Designing a minibinder against a DUF3990 protein

The target is a DUF3990 domain-containing protein from Prevotellaceae.

Target sequence: MEIFYHGTSVLFKKFDIAHALEGDGKAKFGFGTYVTESYTSAAHYAYNKKRPENKDYYVYTLEIPDMTEDNYLFSCRPVHPSIIGRTEKVLGEQIPAEATTVGKYFRKYVGNRLTGKEGTVKKLIGSADLDSEKAAAKFFSEIGLEYFAWPQAQTNPDGLTNRVVLNIDKIRIVRIDKVELDPKKFQLVEGSPKEIPFDSF

Starting binder: MEVILTLPATGSLFIFSQKEDEKGNLVLIVKHIFNGVTVEAEFTKEDDDEILKNADLSNKKSITKLVKDVLDLFEGEVYEGEIEYKD

Co-folded model of the target and the binder:
């Protein structure tokens, strides 16, 4: 089990597919629940999604299944051969080498193929198509993937990561913190974070 | 003209160029080179991609926006890249 964080302005006891794009809305790295290895990044994400009517920000501390060598796609790394093989077997077709160069292209290719869109090179580079991203997430979850992953900072690809969690039923909420950021410094204020007992709401 | 964006952290290279079609409309050509493989696509105003279809490499503000938007589409975080211009 690994510890990851989720920042949001919404208080809940269980992750739900209805919350999959809450606050994020773009599916840029895939469809699912977005989590980060960095507590501070989760807090900033919650703050940046602030609406005028929302006064509270929360960081969820999560336990999630271990990443293995072949249970994830990494956005900017080649696709593991085991995943390529499993995908080709289920689709019943050979996937072009161009689509396997990075996990992002592989995710987009498979999603487009599943929704009847052309799996052209043009569709790999362009913006996300939400219906295709939903299809890809379902497909990869069904063949045993847990995550789509990418580095938190482009300049440190071996550092902290972010992930899309494909199997939200495997998320265990360990702790919920109410957080308050100094809007000028993007730092936690004194007296923050403050734990919210799980049975208090 | 070519605009070359090098992403040192991931080892990716993007090459942007432009041509005119038979009607005089701009066509953006995007090459992504990584790990010995080239992925290449063309974008026109008829495409669904609002970012790529409206790019204009004769305009420095448009180039800055294109580079930022491609990095946001591909990397998704604050980025640092090297931009080179070739005629």
């Amino acid at each position: 089990m690994e510890i990851f964080y989720h920042g949001t302005s919404v208080l809940f006891k269980k992750f739900d597919i209805a919350h999959a794009l809450e606050g994020d809305g773009k599916a840029k790295f895939g469809f699912g629940t977005y989590v980060t290895e960095s507590y501070t990044s989760a807090a900033h994400y919650a703050y940046n999604k602030k609406r005028p009517e929302n006064k509270d920000y929360y960081v969820y501390t999560l336990e999630i299944p271990d990443m293995t060598e072949d249970n994830y796609l990494f956005s900017c790394r080649p696709v593991h051969p085991s995943i390529i093989g499993r995908t080709e077997k289920v689709l019943g077709e050979q996937i072009p080498a161009e689509a396997t160069t990075v996990g992002k292209y592989f995710r987009k290719y498979v999603g487009n193929r599943l929704t009847g869109k052309e799996g052209t090179v043009k569709k790999l580079i362009g913006s996300a198509d939400l219906d295709s991203e939903k299809a890809a997430a379902k497909f990869f979850s069904e063949i045993g993937l847990e995550y789509f992953a990418w580095p938190q900072a482009q300049t440190n690809p071996d550092g902290l990561t972010n992930r899309v969690v494909l199997n939200i039923d495997k998320i265990r909420i360990v702790r919920i913190d109410k957080v308050e950021l100094d809007p000028k410094k993007f730092q936690l204020v004194e007296g923050s974070p403050k734990e919210i007992p799980f049975d208090s709401f | 003209m070519e605009v070359i964006l090098t992403l040192p952290a991931t080892g990716s290279l993007f090459i942007f160029s432009q041509k005119e079609d038979e009607k005089g409309n701009l066509v953006l050509i995007v090459k992504h080179i990584f790990n010995g493989v080239t992925v290449e696509a063309e974008f026109t105003k008829e495409d669904d991609d609002e970012i790529l279809k409206n790019a204009d490499l004769s305009n420095k503000k448009s180039i800055t926006k294109l580079v930022k938007d491609v990095l946001d589409l591909f990397e998704g975080e604050v980025y640092e890249g090297e931009i080179e211009y070739k005629d």

The structures and effects described here are a model's predictions, and none has been measured.

Round 1 made three binder mutations, F34W, A41M and E80A, and with them in place the binder was predicted to bind worse. F34 had rested against target P78, T101 and V102, A41 against target V121 and K122, and the backbone of E80 had hydrogen-bonded to target Q154. Larger side chains may have crowded the first two sites, but the variant had no reliable pose to inspect.

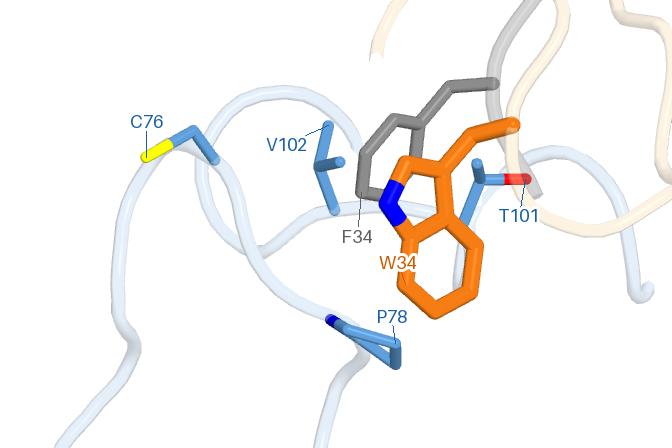
F34W near target P78, T101 and V102, with the old side chain gray, the new one orange and target residues blue. Here and below, any dashes link polar atoms that lie close in one sampled model; only those that persist from model to model count as bonds in the text.

Round 2 tried D48S, E75D and E80A, and the modelled grip on the target loosened. These loop residues had lain near target K123, Q154 and T155, respectively. Each became shorter and two lost their charge, but with the binder's placement uncertain, the cause stayed unclear.

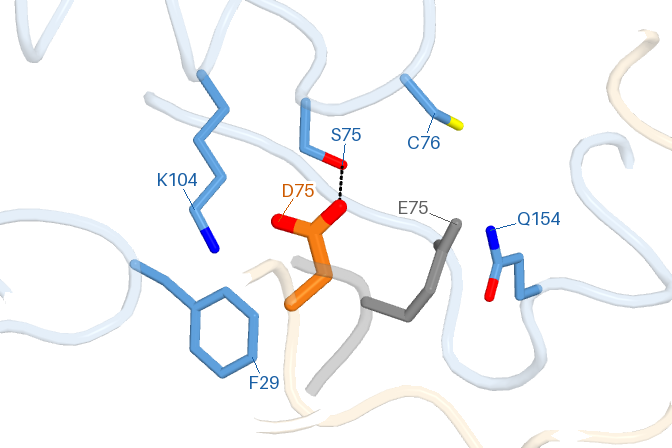
E75D with target F29, K104 and Q154.

Round 3 combined F34R, E40K and E75D. Judged against the starting design, the predicted hold was looser. Arginine put a charge where F34 had met a largely nonpolar patch, a plausible mismatch, whereas E40 had only grazed target V121. No dependable pose emerged to test that reading.

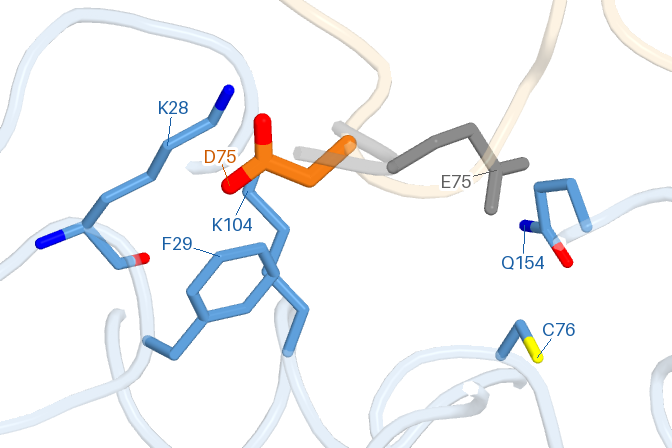
E75D with target K28, F29 and Q154.

In round 4, the variant with D47A, D49R and G76W was expected to lose affinity. D47 had formed a salt bridge with target K122, which alanine cannot do, and D49 had hydrogen-bonded to target S127. Tryptophan also added bulk near target K28 and F29. Any of these might explain why the model could not settle on a pose.

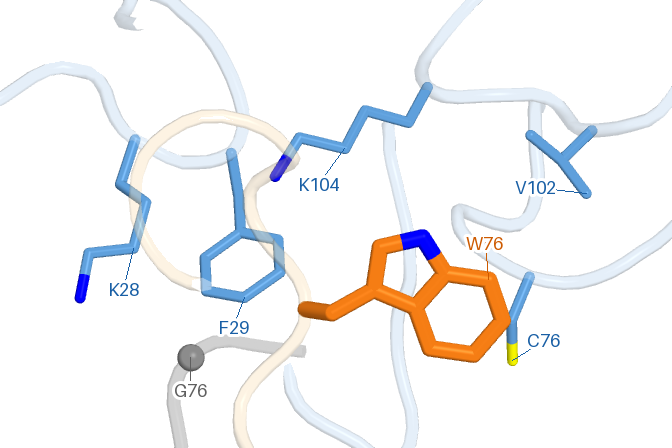
G76W, laid onto the earlier pose, with target K28, F29 and K104.

Round 5 brought A9D, D47P and D49E, together predicted to be detrimental to binding. A9 had sat against target T155 and P157, perhaps a poor place for a charge. Proline removed the acid facing target K122, and glutamate lengthened the one facing target S127. The new contacts could not be established.

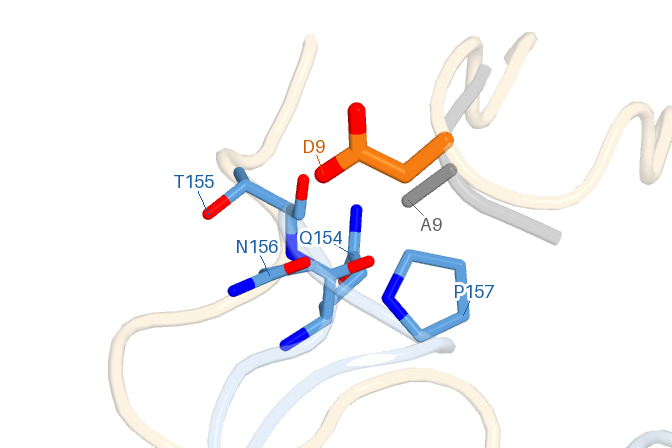
A9D, laid onto the earlier pose, with target T155 and P157.

Round 6 tested G76R alone, and the binder was predicted to bind less well. The glycine had only brushed target K28 and F29, yet replacing it left the pose in doubt. With the tryptophan result, this suggested that the loop needed glycine's small size or backbone freedom.

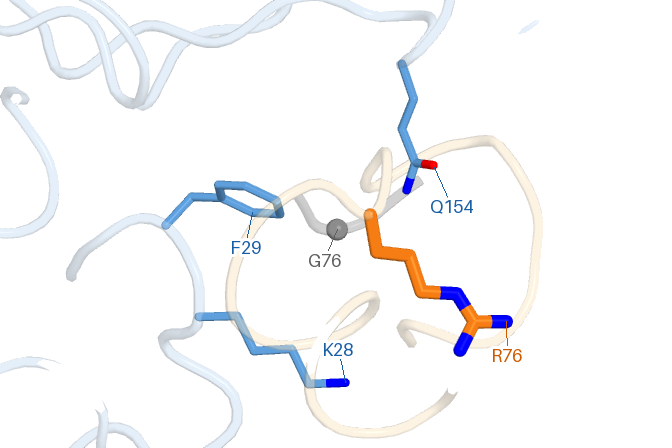
G76R with target K28, F29 and Q154.

Round 7 tested D49H alone, and the computed grip weakened, with no trustworthy pose. A short carboxylate is well suited to accepting hydrogen bonds from target S127 and its backbone. Histidine, like arginine and glutamate before it, may have been unable to reproduce that geometry.

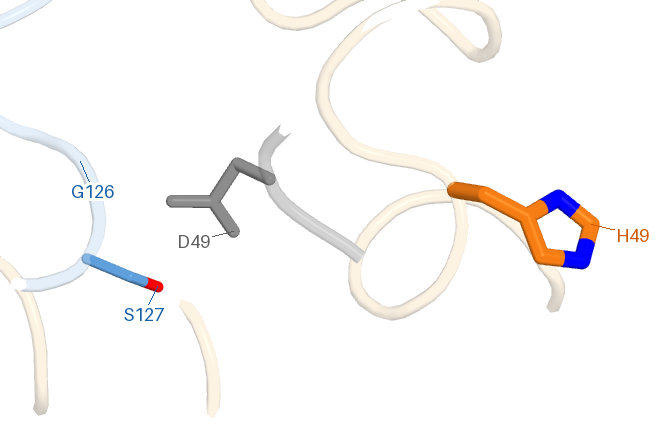
D49H, laid onto the earlier pose, with target G126 and S127.

Round 8 introduced A9L, E40D and E80M. Compared with the starting design, still the best so far, the predicted hold was weaker. Both A9 and E80 had touched target T155, and greasier side chains may have suited that mostly polar loop poorly. The complex was too uncertain to single out a mutation.

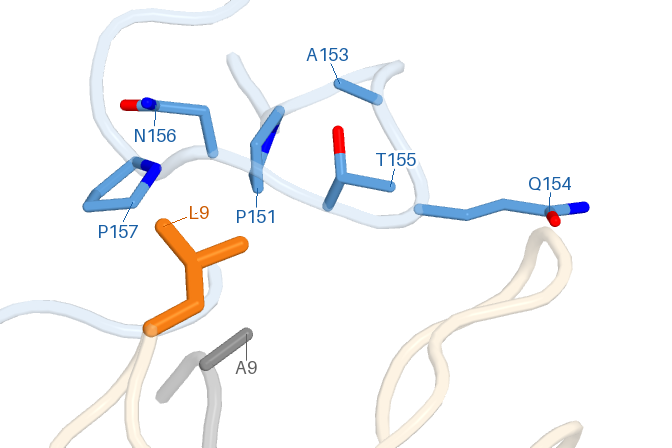
A9L with target Q154, T155 and P157.

In round 9, the F74E variant was predicted to gain a great deal of affinity, and it became the best design so far. The phenylalanine had leaned on target K104 and Y105, while the glutamate only skimmed target K28 and F29, so its own contacts did not explain the gain. The whole binder shifted, however. V39 reached target L124, D47 formed a salt bridge with target K123, and the backbone of V70 hydrogen-bonded to target K104, while T10 left target C76 and A41 and E42 left target K122. Removing the ring may have let the binder sit in a better position.

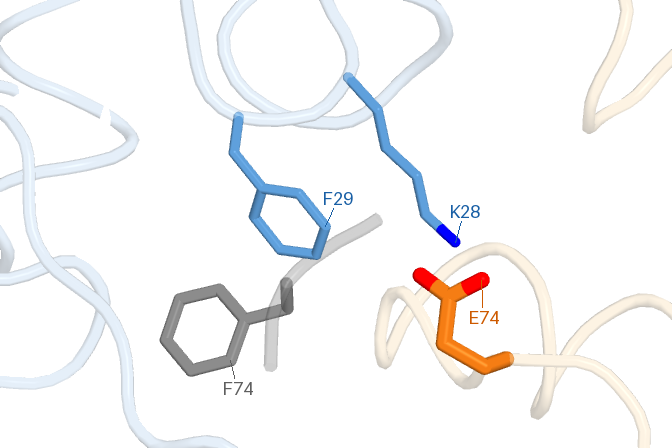
F74E, with the old binder laid onto the new pose, near target K28 and F29.

Round 10 added V39N, L71Q and D72L, which were predicted to be highly detrimental and left no credible pose. V39 had nestled among target E98, Y105, L124 and I125, and D72 had formed a salt bridge with target K104. L71 had little contact. A polar group in a mostly greasy site and the loss of a paired charge were both plausible causes.

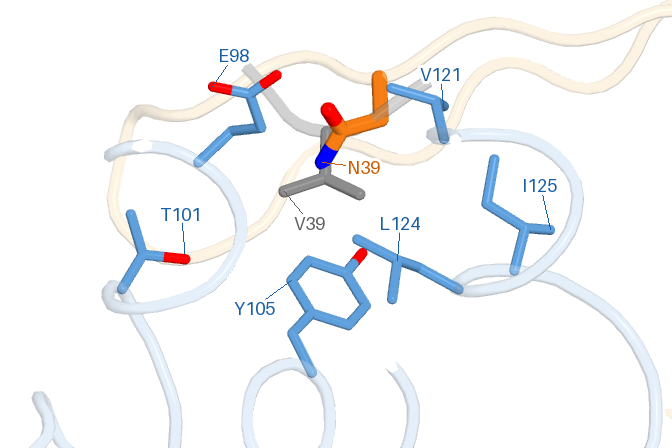
V39N with target E98, Y105, L124 and I125.

Round 11 made V39L, I51N and L73D. With these in place, the binder was predicted to bind better, and all three were carried forward. Leucine 39 kept target E98 and Y105 but traded L124 and I125 for V121. Position 51 let go of target G126 and S127, and position 73 lost its contacts with target K28 and Q154. Elsewhere, A9 reached target P157 and T10 met target C76 and Q154, though the D47 salt bridge went. Since the mutated residues mostly lost contacts, the benefit may have been indirect.

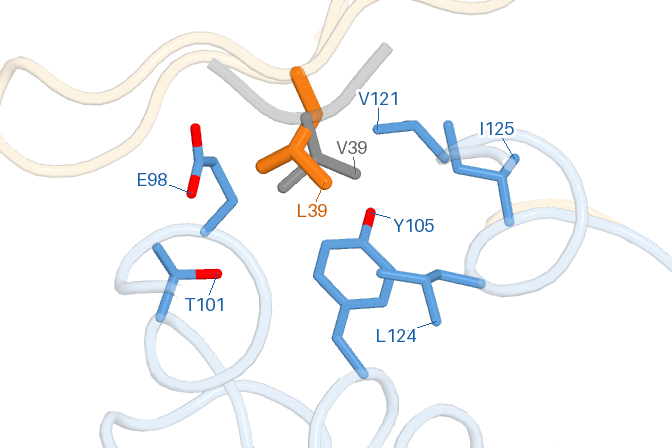
V39L with target E98, Y105, V121 and I125.

Round 12 tried T10L, E40M and E74W, and the modelled grip slackened. Position 74 gave up what had become a salt bridge with target K28, and the tryptophan settled against target V102, K104 and Y105, much as the original phenylalanine had. The pose shifted, and V70 lost its bond to target K104. Leucine 10 kept only target C76, and position 40 stayed peripheral. The ring may have pulled the binder toward its old seating, though its effect was not isolated.

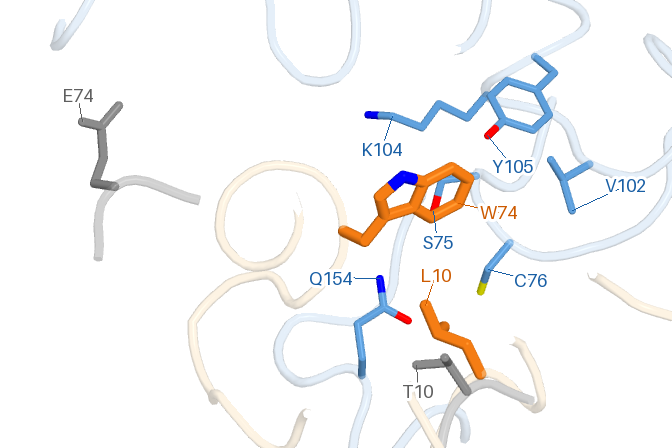
E74W and T10L, with the old binder laid onto the new pose, near target C76, K104 and Y105.

Round 13 combined L39V, E77Q and V78E. Against the round 11 design, the predicted hold was firmer, and this became the best design so far. The restored valine regained target L124 and I125. Q77 made a new hydrogen bond to the backbone of target Q152 and touched A153, while E78 found no lasting partner. A41 and V70 also closed on target I125. The valine's fit and the glutamine's ability to donate a hydrogen bond could each have helped.

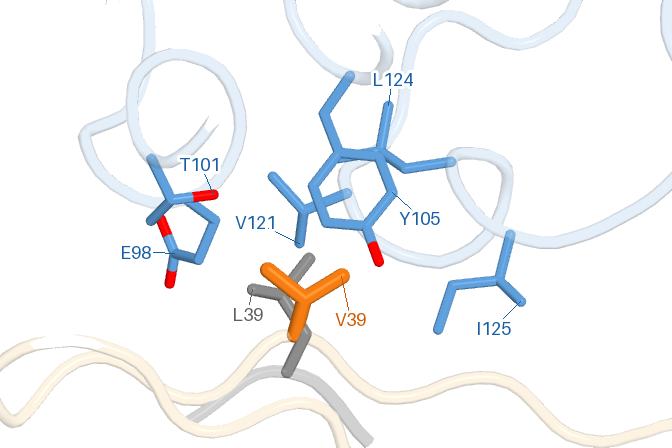
L39V with target Y105, L124 and I125.

In round 14, the variant with F14L, D49N and V70T was expected to lose much of its affinity, and its pose was unresolved. F14 had been at the edge of target Y105. Asparagine removed the charge facing target S127, and threonine put a hydroxyl where V70 had met target I125. The last two seemed the likelier causes, since both altered established contacts.

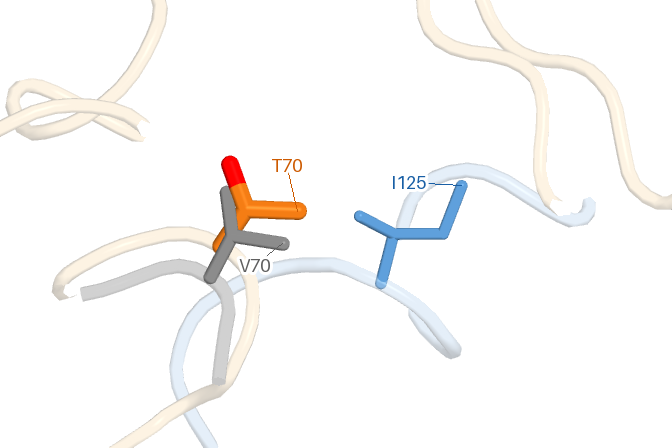
V70T beside target I125.

Round 15 made D73L, E74F and E75L, predicted to be strongly detrimental to binding. In the best design so far, E74 had come to hydrogen-bond with target Y45, W150 and N162. Phenylalanine cannot make those bonds, and it lay against target I125 as the pose shifted. The backbone at 73 switched from target K28 to K104, and L75 touched target Q154, while T10 lost target C76 and Q154. Again, an aromatic residue at 74 accompanied a poorer prediction.

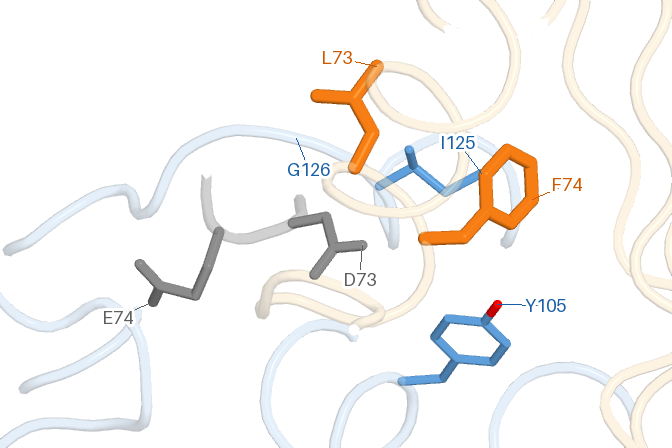
E74F and D73L, with the old binder laid onto the new pose, near target Y105, I125 and G126.

The best design overall came from round 13. It carried I51N, L73D, F74E, E77Q and V78E, had a confidently modelled interface, and was predicted to bind far better than the starting design.

Final binder: MEVILTLPATGSLFIFSQKEDEKGNLVLIVKHIFNGVTVEAEFTKEDDDENLKNADLSNKKSITKLVKDVLDDEEGQEYEGEIEYKD

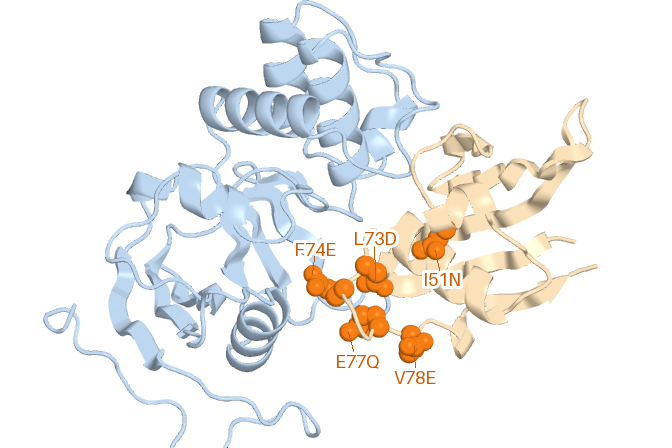
The final complex, with the target pale blue, the binder pale orange and side chains that differ from the start as orange spheres.

For this target, the predictions favor a nonpolar strand surface flanked by polar loops. Binder V30, V39, A41, F43 and V70 gathered around target I125, while H32 hydrogen-bonded to target Y105 and F34 met target P78. The best-supported choices, each tested alone, were glutamate over phenylalanine at 74, aspartate over histidine at 49, and glycine over arginine at 76. With less certainty, the predictions also favor aspartate at 72 for target K104, glutamine at 77 for the backbone of target Q152, and small residues at 9 and 10 beside target P157. They argue against aromatic rings at 74, bulk at 76 and replacing D49, and more tentatively against polar side chains at 39 and 70.